Student: The target is a PadR-like family transcriptional regulator from Eubacteriales: MADFENQLKKGILSMLVLKLLKEKDMYGYEIIQKLEELSEGYHSLKEGTLYPMLYKFEDKGWVESYKVSFDEERKIPRKYYKITEHGKIEAFNQDMAWHILNEKTNKVLKYIDNKGGGNL

The starting antibody Fv, numbered sequentially along each chain, is: VH: EVQLQQSGPELVKPGASVKISCKASGYSEDDYVINWVKQSHGKNLEWIGLIQSDDGKTRYNQKFKGKATLTVDKSSRTAYMELLSLTSEDSAVYYCARHDLETAAMDVWGAGTTVTVSS VL: DIQMTQTTSSLSASLGDRVTISCRASQDIDNELHWYQQKPDGTVNLLIFYASLLHSGVPSRFSGSGSGTDYSLTISNLEQEDIATYFCQQMYSSPLTFGGGTKLEIK

Tutor: All structures and outcomes here are computed predictions, not measurements.

Student: What does heavy D31->S + light L54->M do?

Tutor: This mutant ranks lower than the start, which remains the working design. Heavy D31, in CDR-H1, forms a salt bridge with target K67 that neutral serine cannot make. Light L54, in CDR-L2, only grazes target E47, and methionine finds no lasting contact. The lost charge pair is the likelier cause, though the substitutions are not separated.

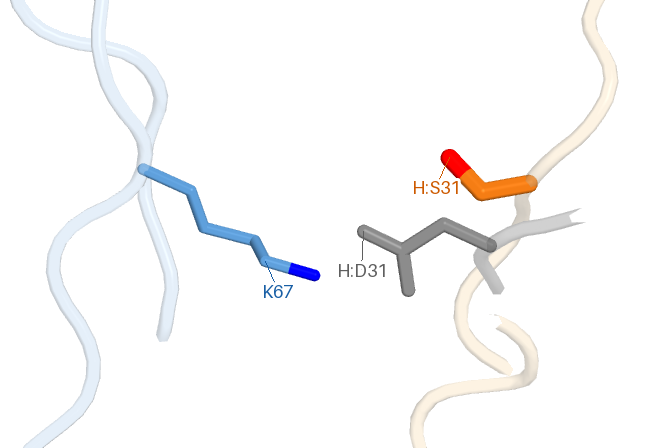
Heavy D31->S beside target K67, with the old side chain gray, the new one orange and the target blue. Only one of the repeated predictions is pictured each time, with dashes for its possible hydrogen bonds; some don't hold up in repeat predictions, and the text doesn't count them.

Student: And heavy L50->I + light M91->I?

Tutor: The modelled interface improves, and both enter the working design. Heavy 50, in CDR-H2, lies against target F70 and P77 either way. Light 91, in CDR-L3, trades a backbone hydrogen bond to target R78 for contact with target I76. That hydrophobic pairing may help, but neither substitution can take the credit alone.

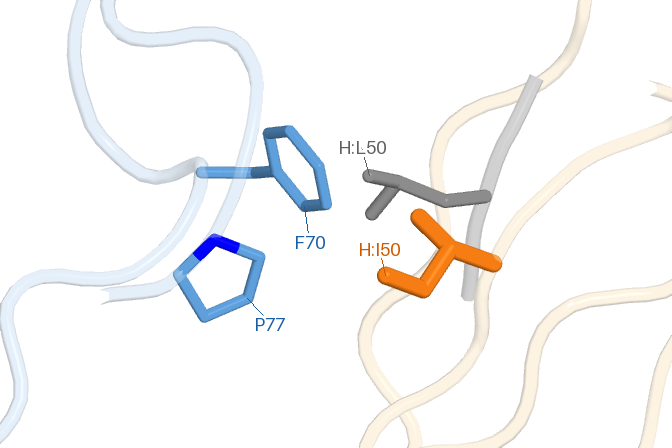
Heavy L50->I with target F70 and P77.

Student: How does heavy E102->Q + heavy A104->D fare?

Tutor: It outperforms the working design in silico, so both CDR-H3 substitutions stay. Heavy Q102 keeps its contact with target Y51 but gives up a salt bridge to target K79 and a hydrogen bond to target Y81. Heavy D104 touches target I76, as alanine does, and adds a salt bridge to target R78. The new charge pair plausibly outweighs the losses.

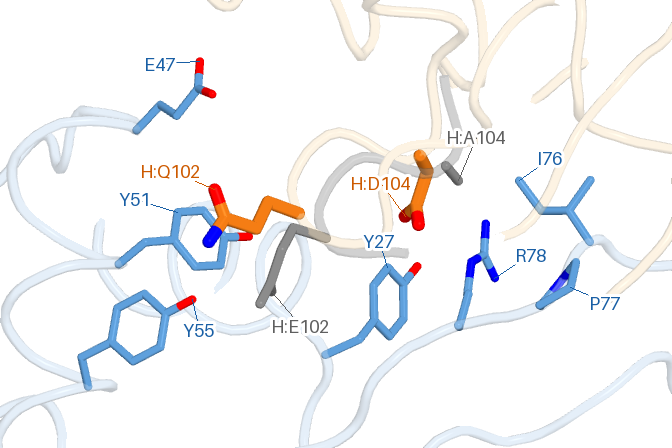
Heavy E102->Q + heavy A104->D among target residues including Y51, I76 and R78.

Student: What about heavy I50->L + heavy Q52->E?

Tutor: It ranks about level and is not adopted. In CDR-H2, glutamate at heavy 52 turns a hydrogen bond with target K67 into a salt bridge while still bonding to target S69. Heavy L50 reaches target P77 as well as F70. These contacts look attractive, so they don't explain the lack of gain.

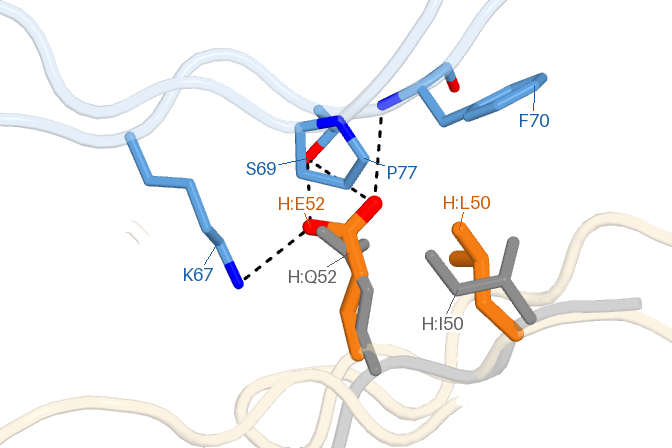
Heavy I50->L + heavy Q52->E with target K67, S69, F70 and P77.

Student: What happens with heavy I50->T + light N31->L + light S94->D?

Tutor: The modelled interface holds roughly steady, and the working design stands. The smaller, more polar heavy T50 lets go of target F70, as do heavy Q52, K57 and R59. In exchange, light D94 meets target R74, where serine has no stable contact, and heavy K57 pairs with target D71. Light 31 skims target Y29 either way. Gains and losses may cancel.

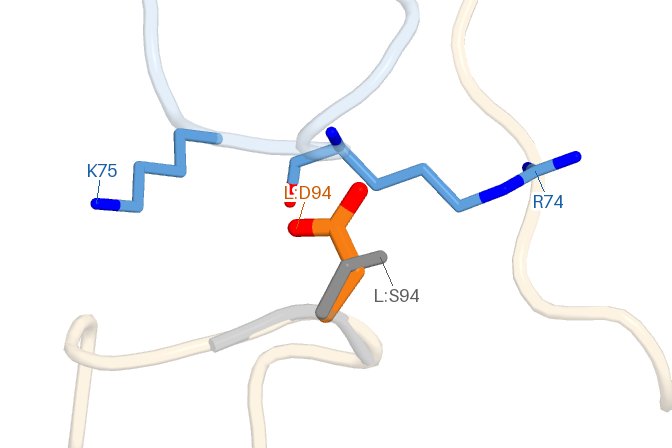
Light S94->D near target R74 and K75.

Student: And heavy D54->S + light Y50->S?

Tutor: That mutant scores far below the working design and is dropped. Heavy 54 loses its salt bridge to target K67. Light S50 still touches target Y29, but hydrogen-bonds to target Q33, whereas tyrosine reaches target R78. The binder also shifts on the target, suggesting that one or both original side chains help hold it in place.

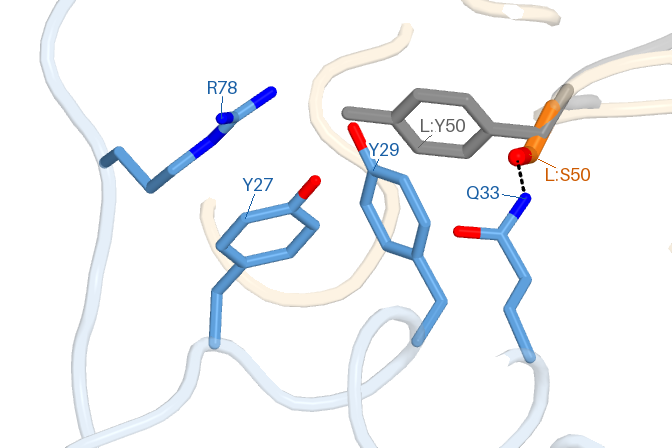
Light Y50->S with target Y27, Y29, Q33 and R78.

Student: Where does heavy Q52->F + heavy Q102->D + light S94->V land?

Tutor: About even with the working design, so nothing carries forward. Heavy F52 rests against target K67 and P77 but cannot make glutamine's hydrogen bonds to target K67 and S69, and heavy D31 loses its salt bridge. Meanwhile, heavy D102 gains a salt bridge to target K79 and hydrogen bonds to target Y55 and Y81, and light V94 engages target R74 and I76. One region seems to gain what another loses.

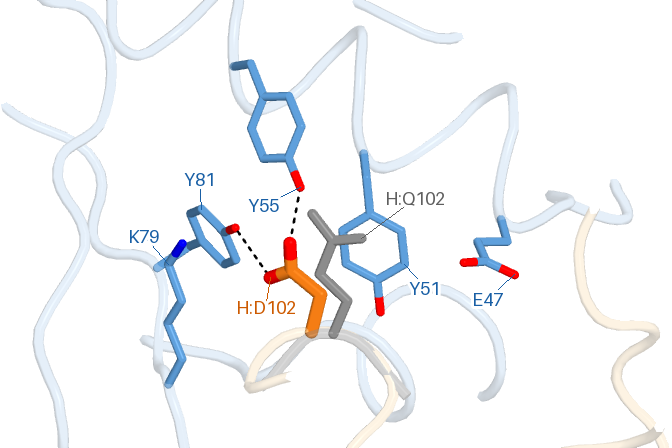
Heavy Q102->D among target residues including Y51, Y55, K79 and Y81.

Student: What does heavy I50->L + heavy Q52->E + light S93->Y do?

Tutor: It ranks higher and becomes the working design. Heavy L50 contacts target P77 instead of F70, and heavy E52 forms a salt bridge with target K67. In CDR-L3, light S93 has no lasting contact, whereas tyrosine lies against target R74 and K75, whose long side chains suit an aromatic ring. The heavy pair alone makes little difference, so the tyrosine appears to supply the gain, at least in their company.

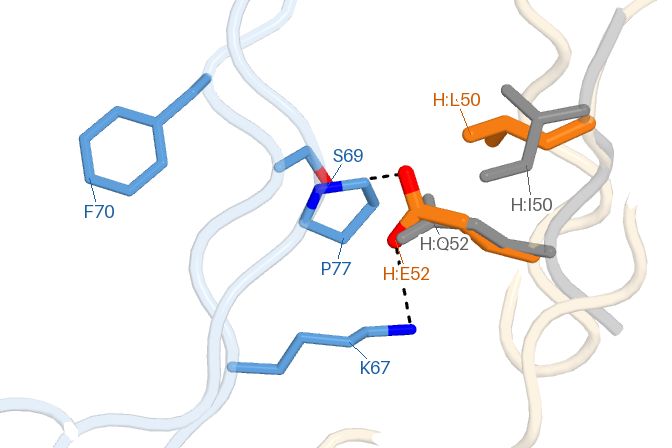
Heavy I50->L + heavy Q52->E beside target K67, S69, F70 and P77.

Student: How about heavy L101->I + light Y93->H?

Tutor: The modelled interface deteriorates, and neither is kept. Heavy L101 spans target K67, R78 and K79, while isoleucine, branching closer to the backbone, reaches only target K79. Light H93 loses tyrosine's contacts with target R74 and K75. Thinner packing at either site could be responsible.

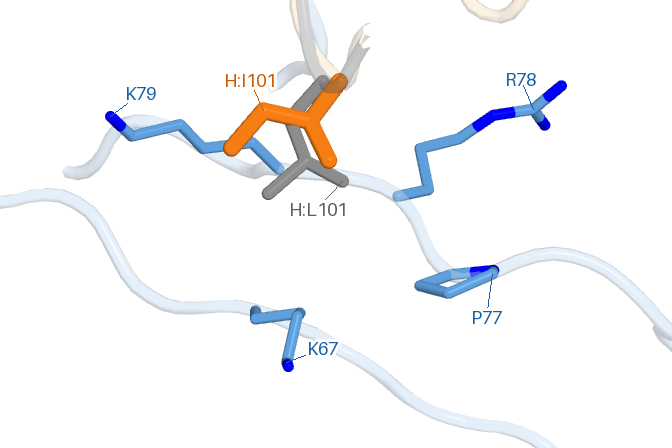
Heavy L101->I with target K67, P77, R78 and K79.

Student: And heavy E52->K + light L54->Y?

Tutor: It underperforms by a wide margin in silico and is set aside. Heavy K52 touches target F70 but abandons target K67, S69 and P77, and heavy D54 loses its own salt bridge to target K67. Light 54 stays at the fringe of target E47. The likely problem is a positive charge among acids that face a target lysine.

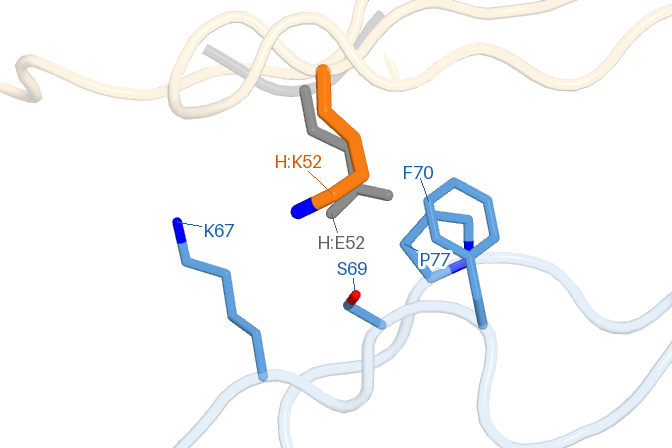
Heavy E52->K with target K67, S69, F70 and P77.

Student: What comes of heavy E52->Q + light I91->M?

Tutor: This mutant scores below the working design, which stays. Heavy Q52 has a hydrogen bond to target K67 in place of the salt bridge. Light M91 still touches target I76, which loses heavy D104 and gains heavy L50 as a neighbour. Since glutamate at heavy 52 shows no clear advantage in the earlier double mutant, the fit around light 91 may matter as much as the charge.

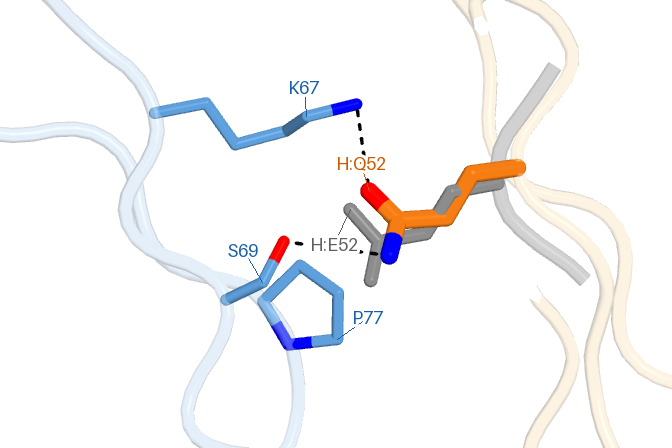
Heavy E52->Q with target K67, S69 and P77.

Student: How does heavy D54->Y + light Y50->F + light Y92->S compare?

Tutor: It ranks lower, so the working design is unchanged. Heavy Y54 forfeits the salt bridge to target K67. Light F50 sits against target Y27 and Y29 but lacks the hydroxyl that bonds to target R78. Light S92 loses a backbone hydrogen bond to target K75 and merely brushes target R74. Added packing apparently fails to replace these polar links.

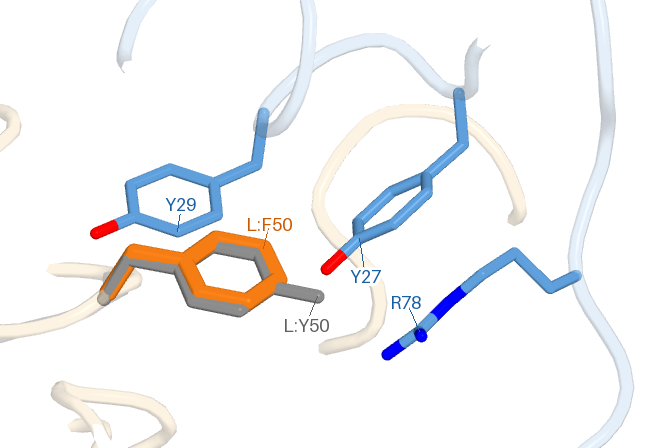
Light Y50->F with target Y27, Y29 and R78.

Student: What about heavy E29->D + heavy D104->A?

Tutor: The modelled interface deteriorates sharply, and both are discarded. Heavy 29, in CDR-H1, has no stable target contact in either form. Heavy A104 remains against target I76 but cannot pair with target R78. That points to the salt bridge as important, although an indirect effect of heavy D29 cannot be excluded.

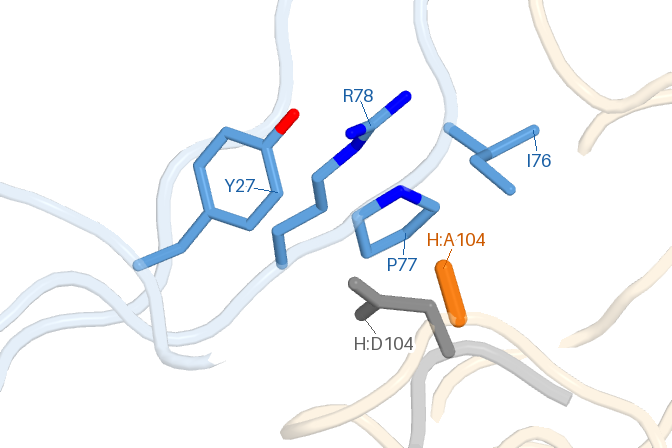
Heavy D104->A with target Y27, I76, P77 and R78.

Student: And heavy V33->Y + heavy Q102->Y + light Y93->D?

Tutor: It underperforms in silico and is not retained. Heavy V33 hardly reaches target K67, while tyrosine contacts target K67, F70 and P77. However, heavy E52 loses target S69 and P77, and heavy D54 loses its salt bridge, so the ring may crowd its neighbours. Heavy Y102 keeps glutamine's contacts with target Y51. Light D93 gains a salt bridge to target R74 but loses target K75.

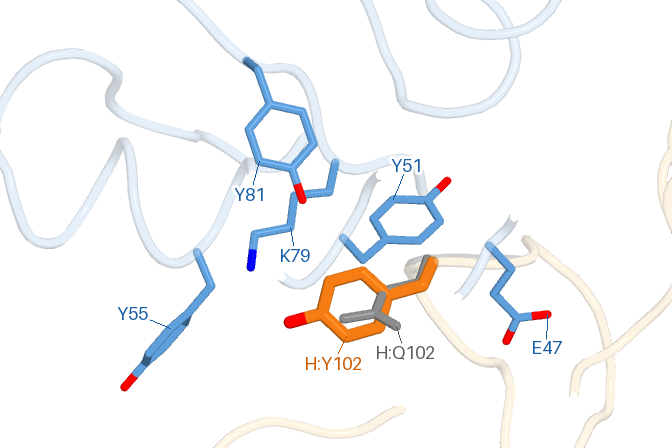
Heavy Q102->Y among target residues including Y51, Y55 and Y81.

Student: Which design is best overall?

Tutor: The working design carrying heavy Q52->E + heavy E102->Q + heavy A104->D + light M91->I + light S93->Y, with heavy 50 back at leucine. It scores far above the start, and its interface is predicted with confidence: VH: EVQLQQSGPELVKPGASVKISCKASGYSEDDYVINWVKQSHGKNLEWIGLIESDDGKTRYNQKFKGKATLTVDKSSRTAYMELLSLTSEDSAVYYCARHDLQTDAMDVWGAGTTVTVSS VL: DIQMTQTTSSLSASLGDRVTISCRASQDIDNELHWYQQKPDGTVNLLIFYASLLHSGVPSRFSGSGSGTDYSLTISNLEQEDIATYFCQQIYYSPLTFGGGTKLEIK

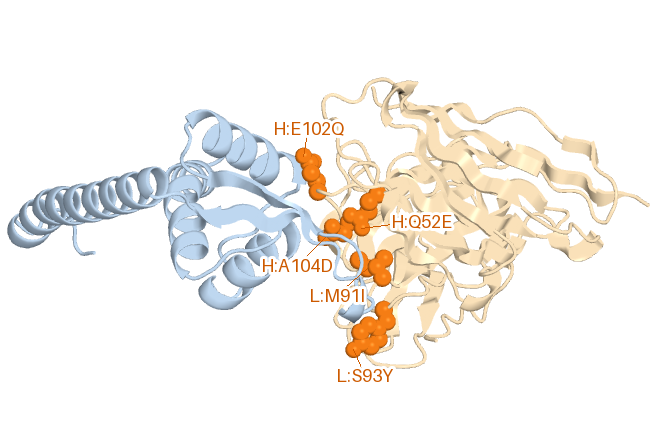
The whole final complex, with the target pale blue, the binder pale orange and side chains that differ from the start as orange spheres.

Student: So what does this target want from a binder?

Tutor: The predictions favor acids facing target K67 and R78. Heavy D31, E52 and D54 surround the lysine, while heavy D104 and light E32 pair with the arginine, helped by the hydroxyl of light Y50.

They also favor well-fitted nonpolar and aromatic side chains: light I91 and L96 at target I76, heavy L50 at target P77, heavy L101 across target K67, R78 and K79, light Y50 and L53 at target Y29, and light Y93 along target R74 and K75. Heavy 102 seems more tolerant, touching target Y51 in every form tried.

Judging from mutants with combined substitutions, the things to avoid are a positive charge at heavy 52, removal of the acids at heavy 31, 54 or 104, replacement of the tyrosines at light 50 or 93, and perhaps bulk at heavy 33. In these models, extra contacts often bring no gain when they come at the cost of the charge pairs around target K67 and R78.